Researcher: The target is a conjugal transfer protein from Microbacterium.

Target sequence: MIRAEDVAATLERGRRNAEVRMTETVEVGTFKDDVDSDGAPIRVPVVTRYSGIGRIKYESLTLTDTDKSAQVVAVQRPLLSIPVTSPRLHDGDEVKVTASASDGLLVDRTYSVEGAPQAGQTTSHRYPLKELS

Starting minibinder: SEEYLRFLVYASMDFVADDDYETLEDLLRLVLQLSDEDIKIFEEFLAEYKDDIYGRRAMQIYMYLKRNQ

Folding the sequences together gives this model.
Amino acid sequence: MIRAEDVAATLERGRRNAEVRMTETVEVGTFKDDVDSDGAPIRVPVVTRYSGIGRIKYESLTLTDTDKSAQVVAVQRPLLSIPVTSPRLHDGDEVKVTASASDGLLVDRTYSVEGAPQAGQTTSHRYPLKELS
Amino acid sequence: SEEYLRFLVYASMDFVADDDYETLEDLLRLVLQLSDEDIKIFEEFLAEYKDDIYGRRAMQIYMYLKRNQ
């Protein structure tokens, strides 16, 4: 017989492990156009909805064409994972990666949140992204 | 309950998405201790996600563990 406490302990470990893999630091919210002291264009925060750890992961999606003679090209899409305790992000929120322990090429990239979080997100809040820069 | 079994399917898919295969295997070994009736329901729910990249991978690992229990 499965015990609820054994499942709960497994799920809690999964939440901790998900946070260990959140090797980016992100700023999420709304931004506006501005200029720095040199007159160069920058984006400055207006509303910060979330600031903290996150994971940017590019997932390959395999699209299957029903045509008997064709194979579908995989499409990569970025996903953002943030802790389950995080506030809910909104469709169209902008995401800026400010640091990464795993991939320095992610730093200063920006994205927008596409859609709402999926139902059943138990270890993290996971959002599909659209790359802006 | 069926809602609980569906929740376990979602957790399995989340562990795949997190690349947390050790935790996934531990959860699926707990699932394999359920009654035969509950296991069948879990499998039916997991199969609903056969076209999802995380659901497909979770099913592959589940079937491996089931064969090797």

Modeller: All structures and binding outcomes here are model predictions, and experiments might show something different.

Researcher: What does Y10F/D14Y do in the binder's first helix?

Modeller: It is predicted to be harmful. F10 lies against the target's G120 just as the tyrosine does. Y14 spreads over the target's loop and hydrogen bonds to the A119 backbone, but gives up the aspartate's hydrogen bonds to T122 and salt bridge to R126. Losing that charge pairing is a likely cost. The starting design remains the baseline.

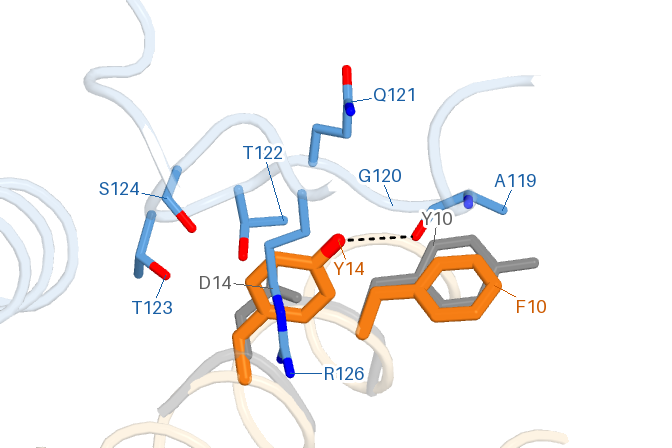
Y10F/D14Y near target residues A119 to S124 and R126, with old side chains gray, new ones orange and target residues blue. In every panel, a dashed line is a polar contact in that particular model; the discussion ignores those that don't recur across predictions.

Researcher: And D14H/V31Y?

Modeller: That candidate scores far below the baseline. H14 bonds to the target's G120 backbone and rests against Q121 and R126, without the T122 bonds or the salt bridge. Binder position 31, in the second helix, only grazes the target's I2 as either residue, so suspicion falls mainly on the histidine.

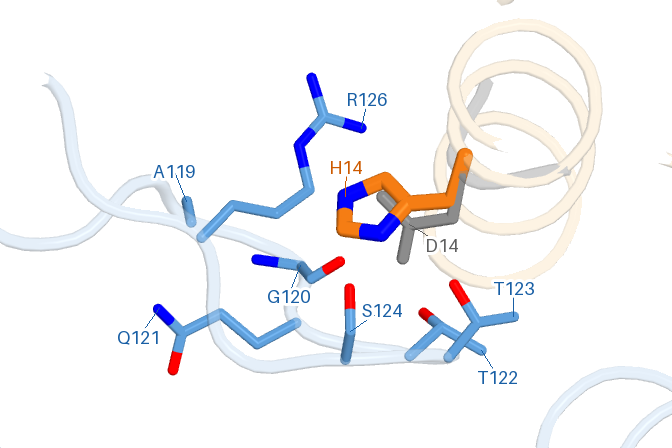
D14H beside the target's A119 to S124 and R126.

Researcher: How does F15H/L30V fare?

Modeller: It is a large predicted loss. The binder's F15 sits against the target's L11, G14 and T123, whereas the more polar histidine makes only faint contact. In the second helix, L30 covers the target's I2, D6 and V7, but the shorter valine reaches just I2. Either loss of nonpolar contact could be responsible.

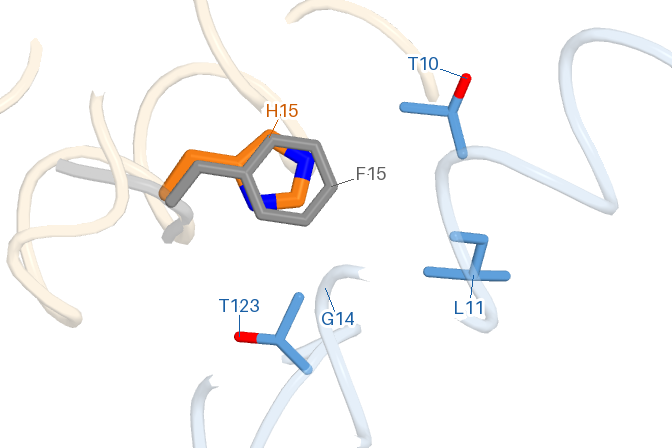
F15H with the target's T10, L11, G14 and T123.

Researcher: What about D14H/I53T?

Modeller: It ranks far lower. Here H14 does hydrogen bond to the target's T122 and T123, yet still has no salt bridge to R126, which suggests that hydrogen bonds cannot replace the charge. In the fourth helix, T53 also loses the isoleucine's contact with the target's E59, so the blame may be shared.

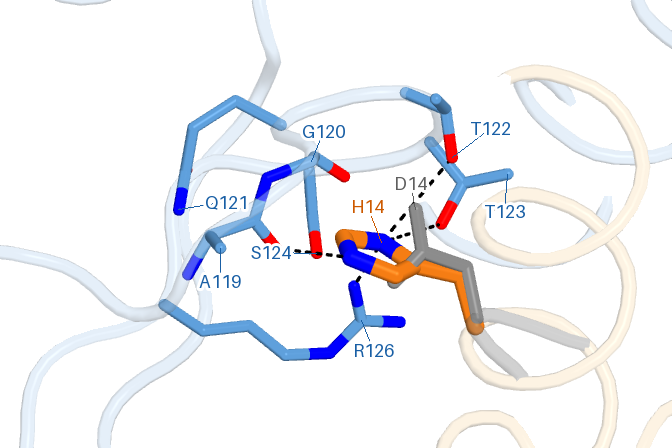
D14H with the target's T122, T123, R126 and neighbouring residues.

Researcher: What happens with A17M/T23I?

Modeller: The candidate is predicted to bind more weakly. M17, late in the first helix, keeps the alanine's backbone bond to the target's K57 and its contact with R126. In the second helix, T23 hydrogen bonds to the target's R13 and N17 and touches T10, while isoleucine merely leans on R13. The missing hydroxyl is a plausible cause.

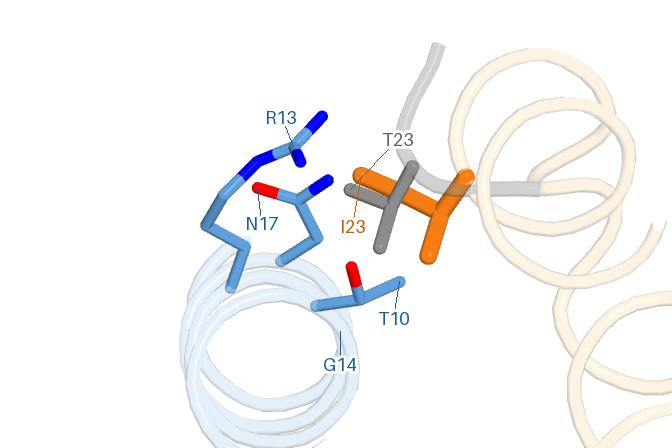
T23I facing the target's T10, R13, G14 and N17.

Researcher: And Y10F/T23Y?

Modeller: That scores far below the baseline. F10 again preserves the contact with the target's G120. Y23 lies across the target's R13, G14 and N17 but loses the threonine's hydrogen bonds. Tyrosine carries its hydroxyl much farther from the backbone, so I infer that this spot suits a short polar side chain.

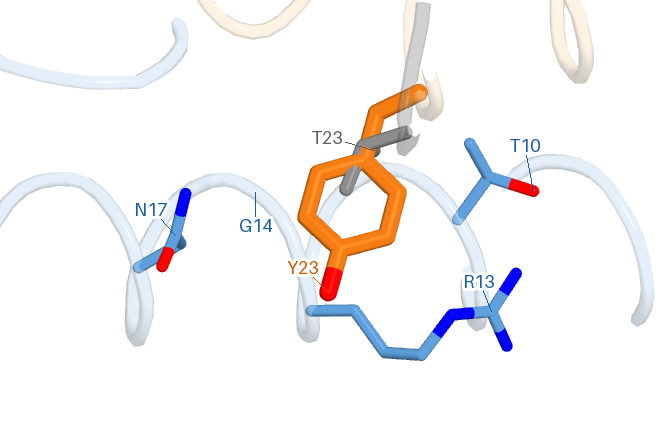
T23Y alongside the target's T10, R13, G14 and N17.

Researcher: What comes of D20Y/Q33M?

Modeller: A large predicted loss. In the baseline, D20 sits in the loop after the first helix and hydrogen bonds to the target's N17, while Q33 only brushes the target's M1. The candidate cannot be placed reliably on the target, so its contacts are unknown. A bulky ring may fit poorly at position 20, but that is conjecture.

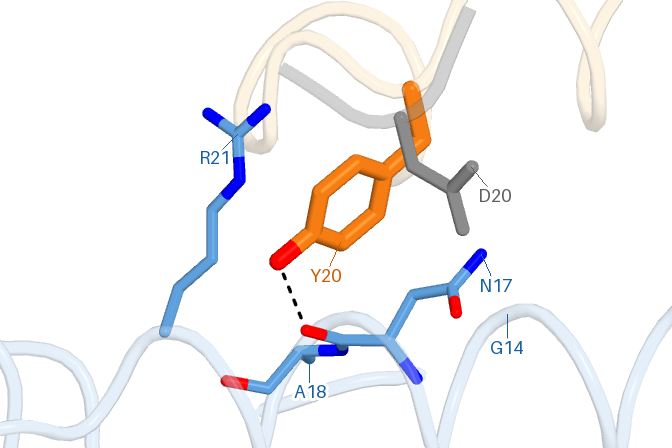
D20Y near the target's G14, N17, A18 and R21.

Researcher: How about Y4F/D26W?

Modeller: It is predicted to be harmless, ranking about level. F4, early in the first helix, makes firmer contact with the target's V7. W26, in the second, trades a salt bridge to the target's R13 for packing against it, and the binder's E22 takes over the charge pairing, which may compensate. The baseline stays unchanged.

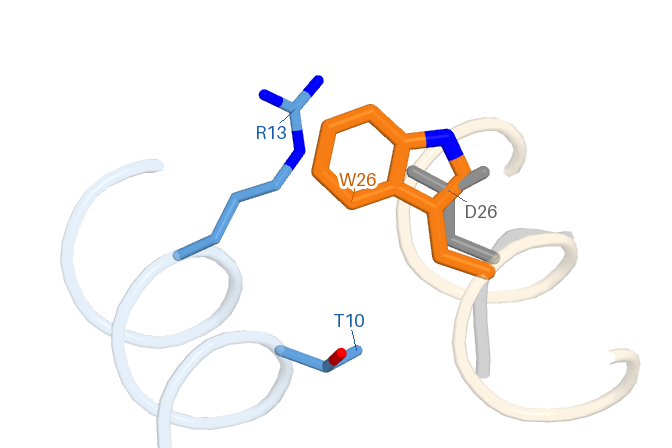
D26W next to the target's T10 and R13.

Researcher: What does F7M/A11S do?

Modeller: It is predicted to be helpful. Both positions lie in the first helix. M7 keeps the phenylalanine's contact with the target's L11 but leaves T122, and S11 hydrogen bonds to that threonine, which alanine hardly reaches. The binder's L27 also gains contact with the target's L11. A small hydroxyl seems well matched to T122, though the mutations share the credit. This becomes the baseline.

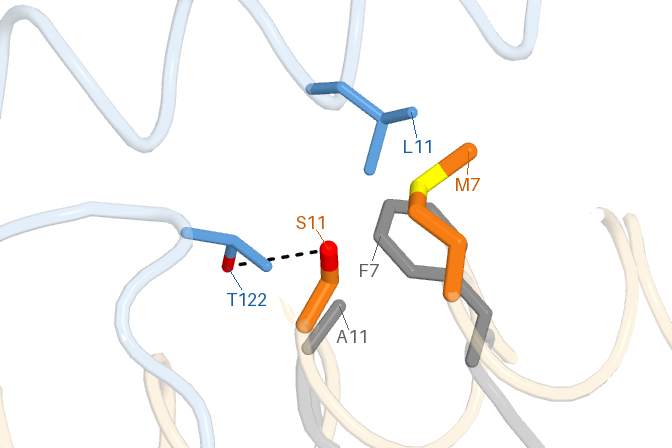
F7M/A11S with the target's L11 and T122.

Researcher: And Y10N/F15L on top of that?

Modeller: It is predicted to bind more tightly. Both new side chains touch less: N10 only skims the target's G120, and L15 keeps T123 but leaves L11 and G14. Nearby, the binder's S11 now meets the target's L11, and the binder's D18 gains a hydrogen bond to S124, while D14 loses some loop contacts. Smaller residues may let the helix settle differently, but the contacts do not clearly explain the gain. Both mutations join the baseline.

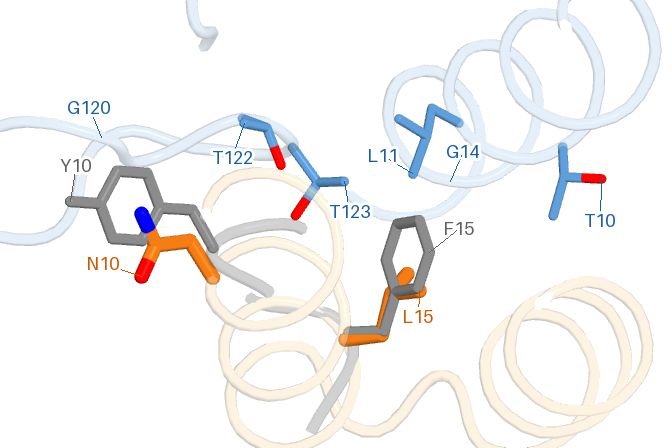
Y10N/F15L among the target's T10, L11, G14, G120, T122 and T123.

Researcher: What about L30A/L34G?

Modeller: It ranks far lower. The binder's L30 covers the target's I2, D6 and V7, and L34, in the following loop, adds to the contact with I2. The candidate has no dependable modelled pose. Alanine and glycine probably offer too little surface to cover this largely hydrophobic patch.

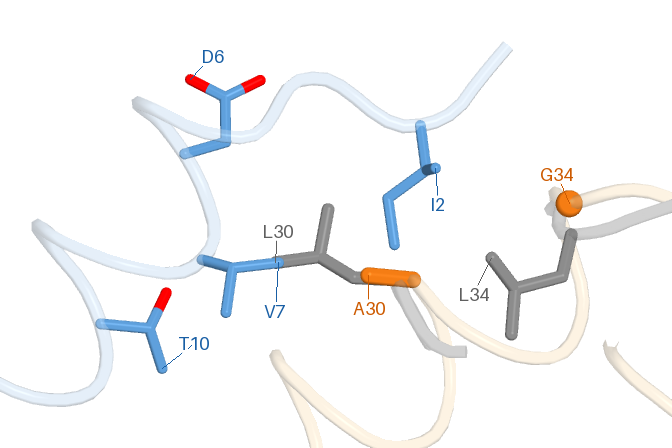
L30A/L34G laid onto the earlier design's pose, near the target's I2, D6, V7 and T10.

Researcher: How does A17Y/Q33F compare?

Modeller: It is predicted to be very harmful. Y17 keeps the backbone bond to the target's K57, adds one to R55 and reaches L79 and S81, while F33 stays as marginal as the glutamine. However, the binder's D14 loses its bond to the T122 backbone, and D18 its bond to S124. The ring may gain its contacts by displacing better ones.

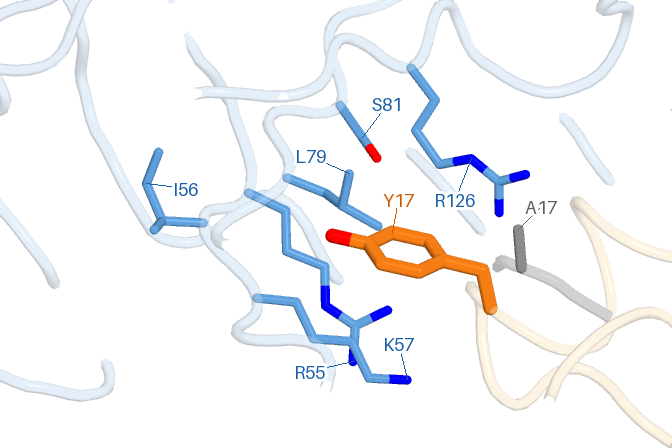
A17Y with the target's R55, K57, L79, S81 and R126.

Researcher: And M7I/Q33R?

Modeller: It scores about the same, and the baseline is kept. I7 loses the methionine's contact with the target's L11, while the binder's Y4 gains contact with V7. R33, like glutamine, only grazes the target's M1 and I2. Neither mutated position looks decisive here.

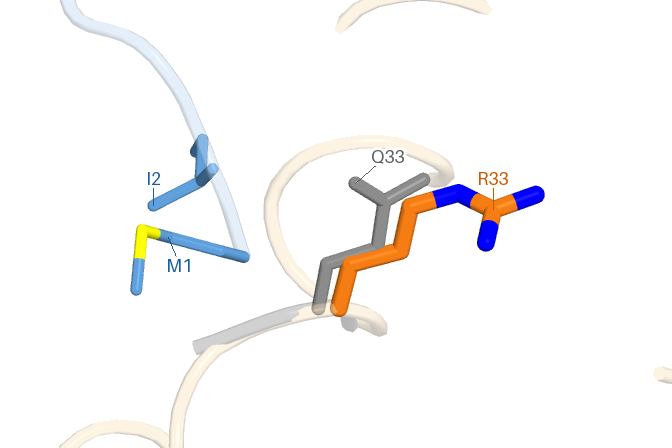
Q33R beside the target's M1 and I2.

Researcher: What is the effect of D19A/Q33I?

Modeller: The candidate is predicted to bind much more weakly. The binder's loop residue D19 forms salt bridges with the target's R55 and K57, and its backbone bonds to R21. Alanine loses all of these. I33 gains contact with the target's I2, so the likelier cause is removing an acid from a strongly basic patch.

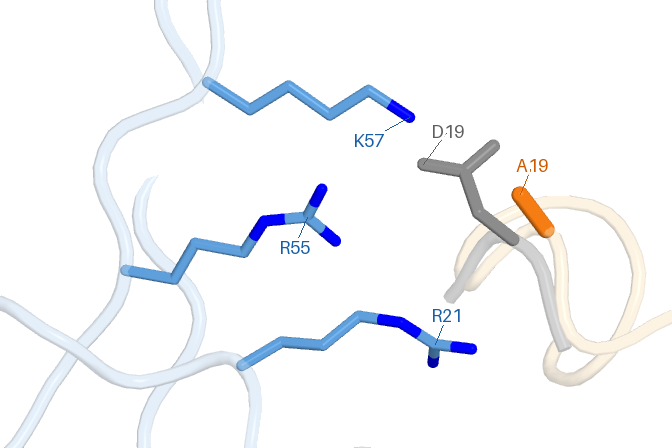
D19A facing the target's R21, R55 and K57.

Researcher: And Y4M/L30V?

Modeller: It scores below the baseline. M4 picks up the target's I2, where the tyrosine has only faint contacts with A4 and V7. V30, though, leaves I2 and D6 and scarcely reaches V7. As with the earlier valine and alanine, the result suggests that position 30 needs leucine's reach.

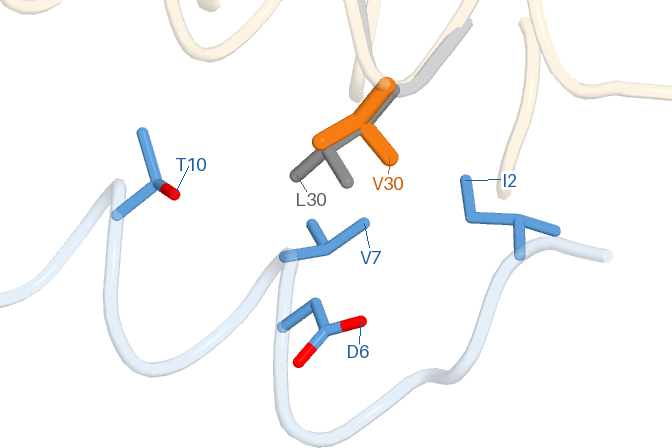
L30V with the target's I2, D6, V7 and T10.

Researcher: What does D18G/D20E do?

Modeller: It brings a large predicted loss. G18 makes a backbone bond to the target's R55 but loses the aspartate's hydrogen bonds to T123 and S124, and glycine may loosen the helix end. E20 gives up the hydrogen bond to the target's N17, gaining a salt bridge to R21 and a bond to the A18 backbone. Those additions evidently do not offset the losses.

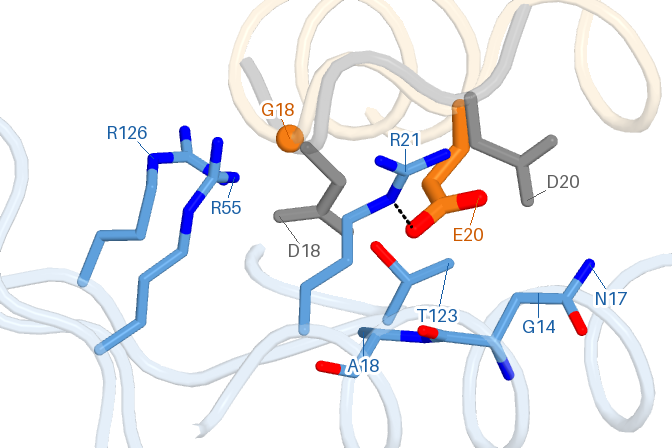
D18G/D20E near the target's N17, A18, R21, R55 and T123.

Researcher: How does L15T/D19Y fare?

Modeller: It ranks far lower. T15 retains little of the leucine's contact with the target's T123. Y19 only skims R21, R55, K57 and E59 on the target, losing the salt bridges and the backbone bond. This echoes the earlier polar residue at 15 and uncharged residue at 19, and either could hurt.

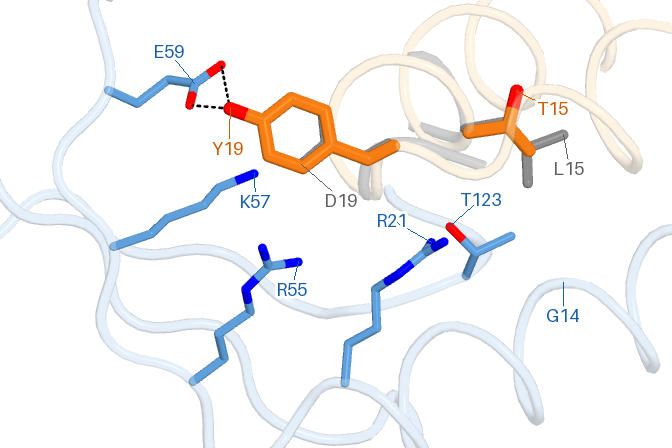
L15T/D19Y with the target's G14, R21, R55, K57, E59 and T123.

Researcher: Which design is best overall?

Modeller: The baseline carrying F7M/Y10N/A11S/F15L. It ranks far above the starting design, and its interface is predicted with confidence.

Final sequence: SEEYLRMLVNSSMDLVADDDYETLEDLLRLVLQLSDEDIKIFEEFLAEYKDDIYGRRAMQIYMYLKRNQ

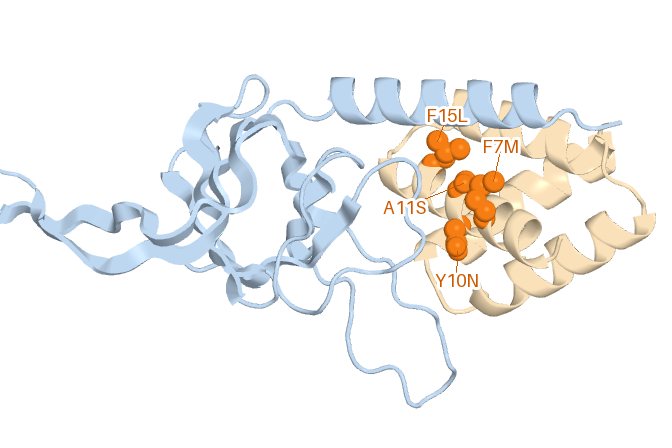
The whole final complex, with the target pale blue, the binder pale orange and side chains that differ from the start as orange spheres.

Researcher: So what does this target want from a binder?

Modeller: The predictions favor short acidic side chains along its basic and polar face: binder D14 for the target's R126 and T122, D18 for T123 and S124, D19 for R55 and K57, and D20 for N17. They favor small hydroxyls at binder positions 11, facing T122, and 23, facing R13 and N17. Leucine suits position 15, against T123, and positions 30 and 34, over the patch around the target's I2 and V7. Methionine at 7 and asparagine at 10 accompany the predicted gains, while positions 4, 7, 26 and 33 show some tolerance.

The predictions argue against neutralizing binder positions 14 or 19, making 15 polar, shortening 30, or putting bulky residues at 17, 20 or 23. Because mutations come in pairs, each preference is an inference, but added contact generally fails to repay the loss of a well-placed charge or hydrogen bond.